Side-chain swaps in a minibinder against a transcriptional regulator

The target was a transcriptional regulator: MDVFEAVAEPSRRILLDALAGGEWTAGDLVATLPGLTQPTVSRHLRVLRDVGLVDVRPDAQRRIYALRAHGLAEIDQWIDPYRHFWNDHLDALERHLARTQTRHDIKDAE

The starting minibinder was: SISLETFLDIIAWLRRGDEEELLELMAAVARAVRSEAARREVFEYARRNEGPEFAEELERRARQ

The two are predicted to dock like this:
Amino acid sequence: MDVFEAVAEPSRRILLDALAGGEWTAGDLVATLPGLTQPTVSRHLRVLRDVGLVDVRPDAQRRIYALRAHGLAEIDQWIDPYRHFWNDHLDALERHLARTQTRHDIKDAE
Amino acid sequence: SISLETFLDIIAWLRRGDEEELLELMAAVARAVRSEAARREVFEYARRNEGPEFAEELERRARQ
Repeated sequence: MDVFEAVAEPSRRILLDALAGGEWTAGDLVATLPGLTQPTVSRHLRVLRDVGLVDVRPDAQRRIYALRAHGLAEIDQWIDPYRHFWNDHLDALERHLARTQTRHDIKDAE
Repeated sequence: SISLETFLDIIAWLRRGDEEELLELMAAVARAVRSEAARREVFEYARRNEGPEFAEELERRARQ
């Protein structure tokens, strides 16, 4: 899973917005963000850490989560209109939409 | 791989609070997609999520 796929999930974007405002424990995120359970928050934080968007550090008996800004900067640069790297995702999507629109023209398995 | 709608969700999230930048980026997406159906989907998304005035301006920019 890359950084782009990691931010595709709306719940992970909610966590990133909270983390942009400061450091949090997982318990505080669960207590503050409506509709998110402890297991869900824990799973999303693991994904965000694994792709390099979130750091974790111990503080006594707690784990403190913080945003690692370099990952978001990478996505922002990737979608910059002066950069043509994001065409790979649009090309894949365009092929998908063309395939679903012309299902009668779909060739045999390639 | 992600859907066009999900891609637009990410763009809108990254540019929330900057309508001009979002217009520019969504126009670039509309110009980059090659199918008419995908282009219509971008305009429909804009109408649903940003409003008809935004969508009209987007369509104007995408033609250029």

All structures and outcomes here were computed predictions, and none was measured in an assay.

The first mutant had serine in place of Asp9, a residue of the binder's first helix that only grazed target Arg13. It was predicted to bind less strongly than its parent, the starting design. Ser9 also grazed Arg13, while the binder shifted and brought its Arg15 against target Ile79. The aspartate may have supplied a useful attraction to the nearby arginine even without close contact.

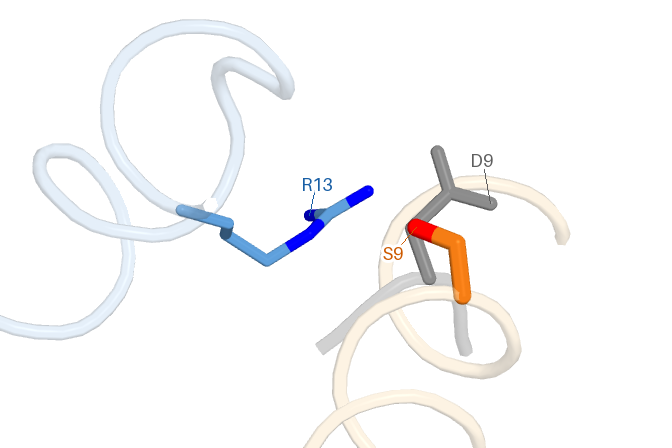
Serine in place of Asp9 near target Arg13, with the old side chain gray, the new one orange and the target's residues blue. Here and below, any dashes link polar atoms that lie close in one sampled model; some don't hold up in repeat predictions, and the text doesn't count them.

The second mutant combined serine in place of Asp9 with alanine in place of Val29, which rested against target Trp86 from the binder's second helix. The pair rendered the binder less potent in the prediction. No reliable binding pose emerged. Since the serine alone had still allowed one, trimming the valine probably removed hydrophobic support at Trp86.

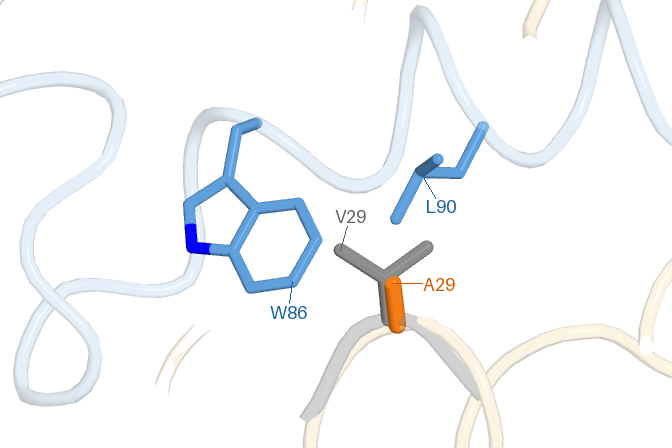
Alanine in place of Val29, overlaid on the parent's pose, with target Trp86 and Leu90.

Next came tryptophan in place of Phe7 and threonine in place of Leu25. Phe7, in the first helix, lay among target Phe4, Trp78, Trp86 and Leu90, and Leu25, in the second, met target Pro81. The model said these swaps strengthened the interface, and the mutant became the parent. In a shifted pose, Trp7 lay against target Phe4 and Trp78, and Thr25 against Ile79. Binder Ile2 gained target Glu5 and binder Arg15 gained Ile79, while binder Leu4 left Leu93 and binder Ile10 left Phe4. The larger ring may have suited this aromatic patch, though neither swap was tested alone.

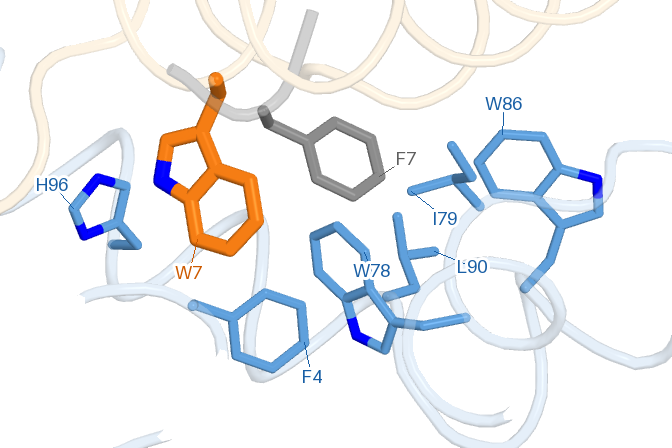
Tryptophan in place of Phe7, with target Phe4, Trp78, Ile79, Trp86 and Leu90.

The fourth mutant had leucine in place of Ile11 and methionine in place of Glu24. Ile11 leaned on target Ile79 from the first helix, and Glu24 brushed target Pro81 and Tyr82 from the second. As modelled, it seemed to bind less strongly than the parent. Leu11 kept Ile79, but Met24 found no lasting partner. The binder moved, its Trp7 reaching Ile79 while its Ile2 and Arg15 lost target Glu5 and Ile79, respectively. Leucine's different branching may have altered how the helix sat.

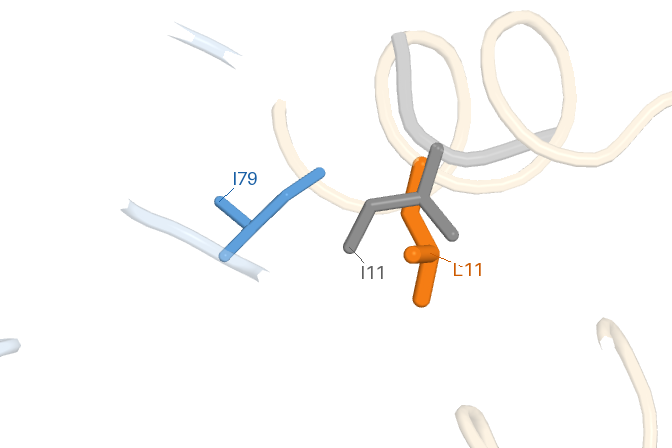
Leucine in place of Ile11, beside target Ile79.

Leucine in place of Ile11 was then paired with valine in place of Glu24, again changing the residues by target Ile79 and Pro81. This rendered the binder less potent by prediction. Leu11 now only skimmed Ile79, Val24 made no consistent contact, and binder Ile2 lost target Glu5 as the pose moved. Both leucine mutants also lacked the glutamate, so either change could have been responsible.

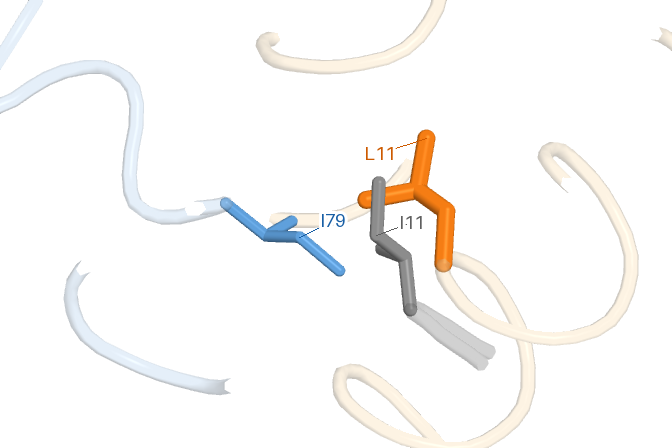
Leucine in place of Ile11 in the Val24 mutant, beside target Ile79.

The sixth mutant had alanine in place of Arg34, a binder loop residue that lay against target Glu94 and formed a salt bridge with it. The model said the swap left the interface about as strong, and the parent was kept. Ala34 had no stable contact with the target. The bridge apparently contributed little, as is common for charge pairs exposed to water.

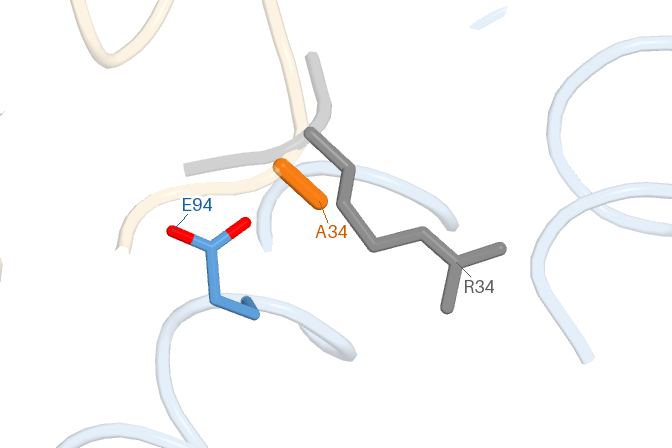
Alanine in place of Arg34, with target Glu94.

Glutamate in place of Ile2 was tried with methionine in place of Ile10. Ile2, in the binder's opening loop, touched target Phe4 and Glu5, and Ile10, in the first helix, covered target Val7 and Ala8. This mutant was predicted to bind far less strongly than the parent, and could not be placed with confidence. A carboxylate beside Phe4 and Glu5 would trade hydrophobic contact for repulsion, and flexible methionine might fit less snugly than isoleucine, but the two effects were not separated.

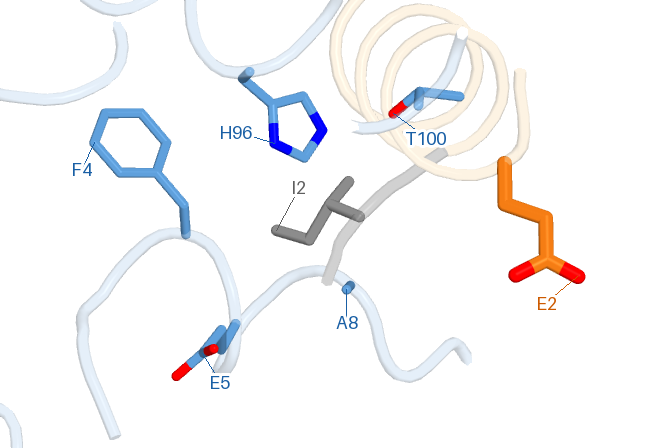
Glutamate in place of Ile2, overlaid on the parent's pose, with target Phe4, Glu5 and Ala8.

The eighth mutant had glutamate in place of Trp13. From the first helix, this tryptophan nestled among target Val7, Arg13, Leu16, Asp17 and Leu72, and hydrogen-bonded to Asp17. The swap rendered the binder far less potent in the computation, with no trustworthy pose. It probably emptied a largely hydrophobic site while setting a negative charge next to Asp17.

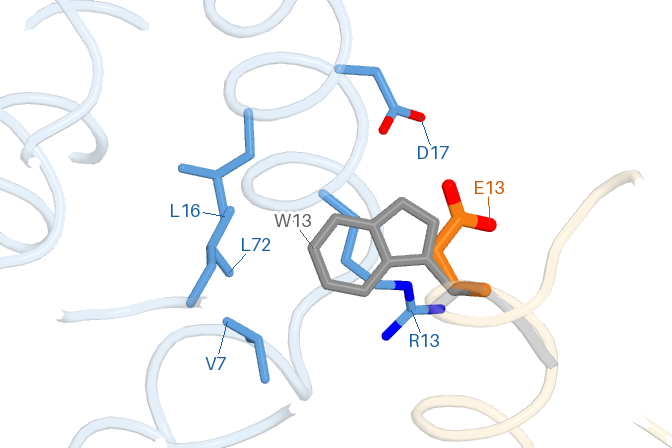
Glutamate in place of Trp13, overlaid on the parent's pose, with target Val7, Arg13, Leu16, Asp17 and Leu72.

Alanine in place of Trp13 removed the same ring from that site without adding a charge. The model said this greatly weakened the interface, and again the pose was uncertain. Repulsion was therefore not needed to explain the glutamate result. Losing the indole's bulk and hydrogen bond appeared to be enough.

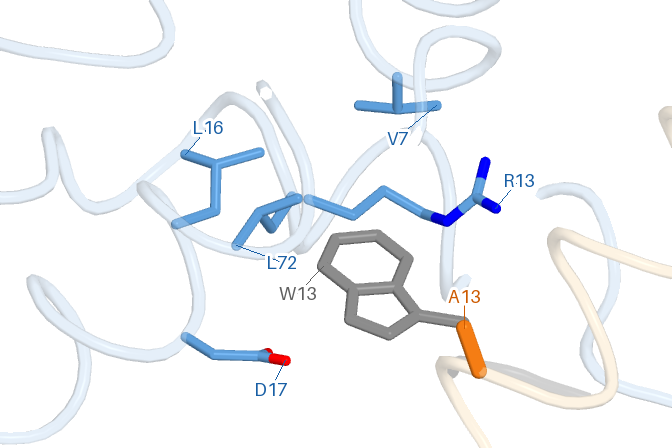
Alanine in place of Trp13, overlaid on the parent's pose, with target Val7, Arg13, Leu16, Asp17 and Leu72.

The tenth mutant had alanine in place of Ser1 and histidine in place of Arg16, both in binder loops. Ser1 lightly touched target His96 and Arg99, and Arg16 formed a salt bridge with target Asp17. In the prediction it seemed to bind less strongly than the parent. The pose changed, with Ala1 grazing target Glu5 and His16 holding no steady partner. Histidine is shorter than arginine and mostly neutral, so the lost bridge was the likelier cause, though it was not isolated.

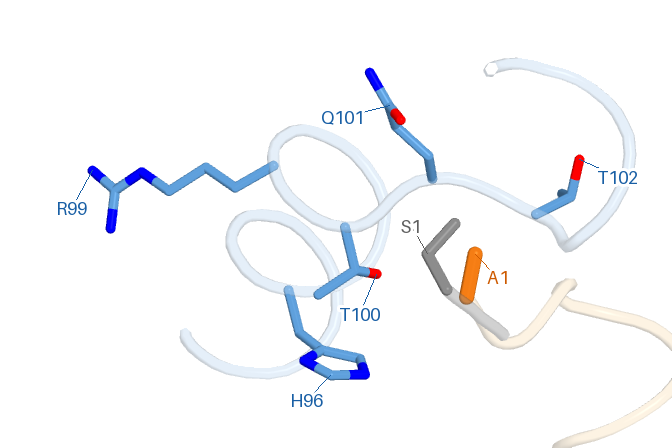
Alanine in place of Ser1, with target His96, Arg99 and Thr100.

Next was arginine in place of Glu21, a second-helix residue in faint contact with target Pro81 and Tyr82. The swap rendered the binder more potent as modelled, and was carried forward in the new parent. Arg21 formed a salt bridge with target Asp76. As the binder resettled, its Arg15 hydrogen-bonded to the Asp76 backbone, its Leu4 regained target Leu93, its Trp7 exchanged target Trp78 for Phe85, and its Leu14 lost target Ile75. Reversing the charge probably helped by giving Asp76 a complementary partner.

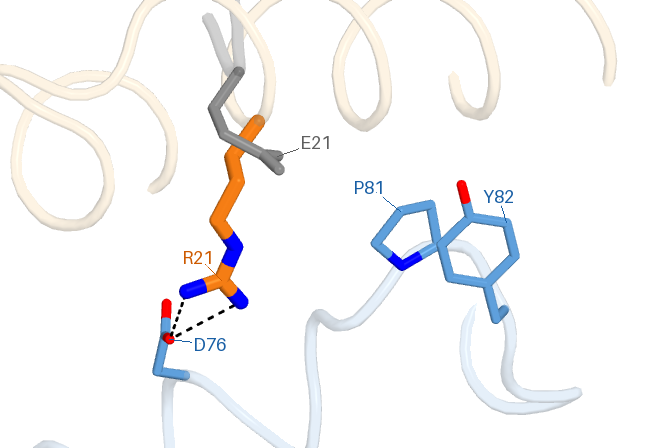
Arginine in place of Glu21, with target Asp76, Pro81 and Tyr82.

The twelfth mutant had aspartate in place of Ile10, which covered target Val7 and Ala8, and phenylalanine in place of Val29, which met target Trp86. The model said the pair weakened the interface severely, and it gave no dependable pose. Burying a charge against nonpolar side chains is costly, and the new ring may have crowded Trp86. Either could have accounted for the loss.

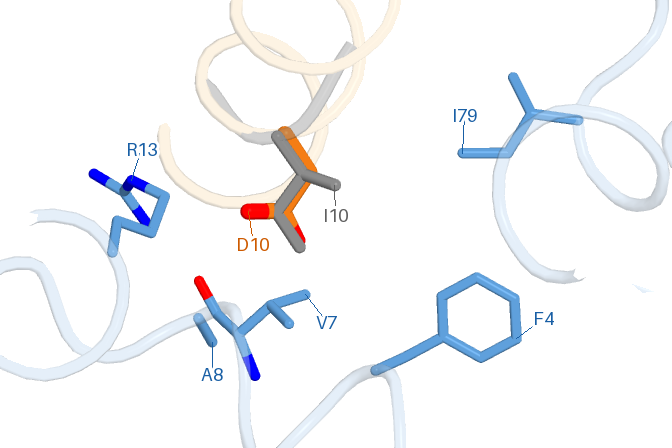
Aspartate in place of Ile10, overlaid on the parent's pose, with target Phe4, Val7 and Ala8.

Lysine in place of Glu24 was combined with tyrosine in place of Ala32, both in the second helix. Glu24 skimmed target Pro81 and Tyr82, and Ala32 sat against target Leu90. The mutant was expected to bind less strongly than the parent. Lys24 still brushed Pro81 and Tyr32 still met Leu90, while binder Leu4 lost target Leu93. These small changes did not clearly explain the result.

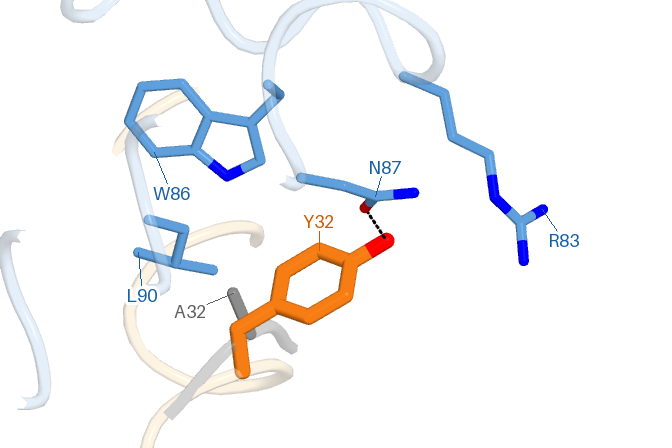
Tyrosine in place of Ala32, with target Arg83, Trp86, Asn87 and Leu90.

The fourteenth mutant had glutamine in place of Arg15 and asparagine in place of Asp18. Arg15, in the first helix, leaned on target Ile79 and held Asp76 through a salt bridge and a hydrogen bond to its backbone. Asp18, in a binder loop, had no regular target contact. The swaps rendered the binder more potent in the prediction, and this became the parent. Gln15 hydrogen-bonded to Asp76, Asn18 stayed free of the target, and binder Arg21 gained a hydrogen bond to the Asp76 backbone. Glutamine may have eased competition between the arginines, although removing the negative charge at position 18 could also have helped.

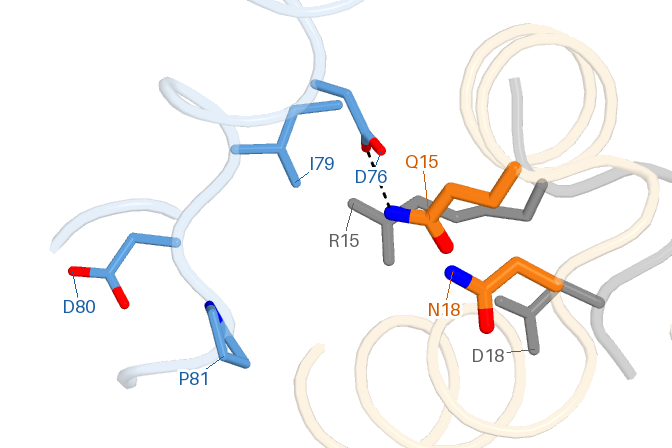
Glutamine in place of Arg15 and asparagine in place of Asp18, with target Asp76, Ile79, Asp80 and Pro81.

Tyrosine in place of Ile10 then came with glutamine in place of Arg16. The isoleucine lay over target Val7 and Ala8, and the arginine paired with target Asp17. By computation, the mutant seemed to bind far less strongly than the parent. No convincing pose was found. Tyrosine was perhaps too large for the spot, and neutral glutamine could not preserve the salt bridge.

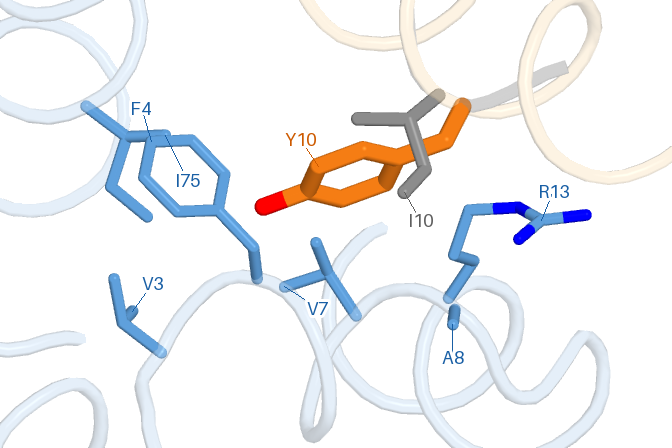
Tyrosine in place of Ile10, overlaid on the parent's pose, with target Phe4, Val7, Ala8 and Ile75.

The sixteenth mutant had glutamate in place of Trp13, the ring among target Val7, Leu16, Asp17 and their neighbours, and tyrosine in place of Glu24, which now rested on target Pro81. The pair rendered the binder far less potent as modelled, and its placement was unresolved. The glutamate swap had done similar damage alone in an earlier parent, so it probably dominated here.

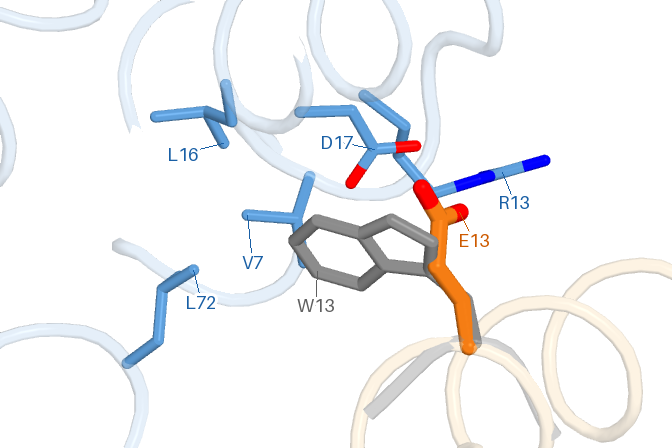
Glutamate in place of Trp13 in the Tyr24 mutant, overlaid on the parent's pose, with target Val7, Arg13, Leu16, Asp17 and Leu72.

Glycine in place of Arg21 was tried with arginine in place of Ala28. Arg21 bridged to target Asp76 and hydrogen-bonded to the backbones of Asp76 and Ile79, while Ala28, further along the second helix, sat against target Pro81. The model said the swaps sharply weakened the interface. Gly21 made no lasting contact, and Arg28 only grazed target Pro81, Trp86, Asn87 and Leu90. The binder shifted, its Trp7 reaching target Leu93 while its Gln15 lost Asp76 and its Val29 lost Trp86. The polar network around Asp76 had apparently come apart, and glycine may also have loosened the helix.

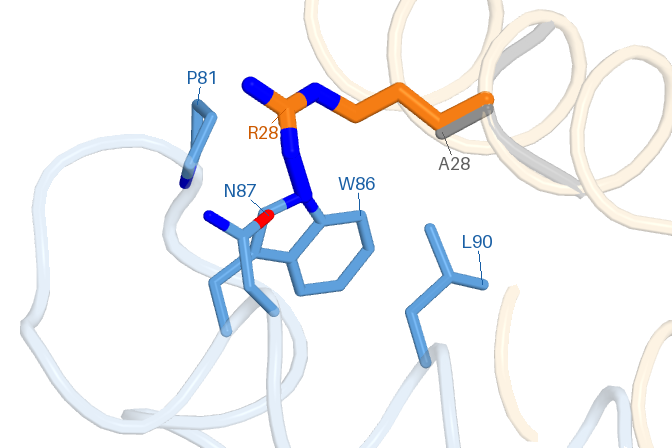
Arginine in place of Ala28, with the parent overlaid on the mutant's pose, near target Pro81, Trp86, Asn87 and Leu90.

The eighteenth mutant had tryptophan in place of Ser1, which had no steady partner in this parent, and asparagine in place of Ile2, which lay on target Phe4 and Glu5. It was predicted to bind far less strongly than the parent. Trp1 settled on target Glu5 and Ala8, while Asn2 merely brushed target Thr100. In the altered pose, binder Trp7 traded target His89 for Leu93, binder Ile11 traded Trp86 for Ile79, binder Glu24 gained Tyr82, and binder Gln15 lost its bond to Asp76. Uncovering Phe4 was a plausible cause, though the bulky tryptophan may itself have displaced the binder.

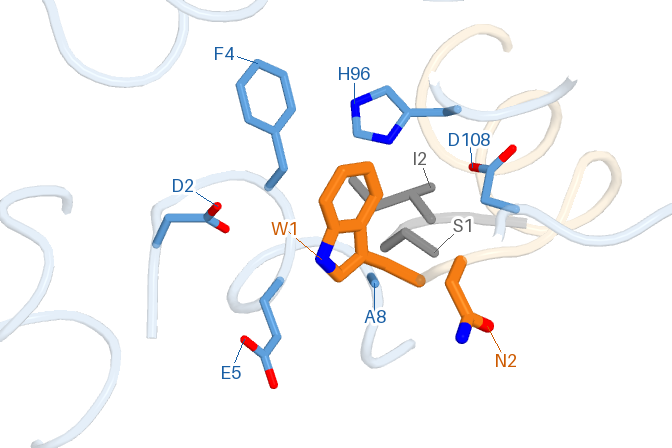
Asparagine in place of Ile2 and tryptophan in place of Ser1, with the parent overlaid on the mutant's pose, near target Phe4, Glu5 and Ala8.

The best design overall was the fourteenth mutant, which carried Trp7, Gln15, Asn18, Arg21 and Thr25. It had a confidently modelled interface and was predicted to bind far more strongly than the starting design.

Its sequence was: SISLETWLDIIAWLQRGNEERLLETMAAVARAVRSEAARREVFEYARRNEGPEFAEELERRARQ

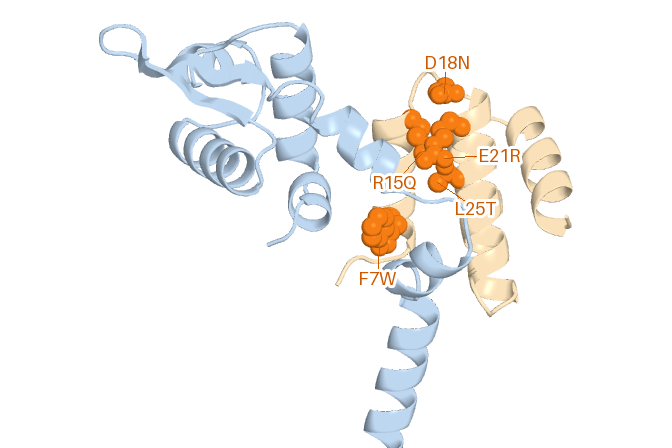
The whole final complex, with the target pale blue, the binder pale orange and the side chains that differ from the start as orange spheres.

The predictions favored a binder with a hydrophobic face along its first helix. Binder Trp13 had the clearest support, filling the site by target Val7, Leu16 and Leu72 and hydrogen-bonding to Asp17. On the less direct evidence of paired swaps, they also favored isoleucine at binder position 2 against target Phe4, isoleucine at 10 over target Val7 and Ala8, and a large aromatic at 7, which ended among target Phe4, Phe85, Trp86 and His89. In the best design, binder Ile11, Thr25, Val29 and Ala32 surrounded target Trp86, while binder Glu24 and Ala28 met target Pro81.

At the target's acidic residues, the predictions favored arginine at binder position 21 with glutamine at 15 for Asp76, and probably arginine at 16 for Asp17. The salt bridge to target Glu94 appeared dispensable. They argued most directly against replacing binder Trp13. Paired swaps also suggested avoiding polar residues at position 2, departures from isoleucine at 10, a much smaller or larger side chain at 29, glycine at 21, and bulky residues at 28 or 32.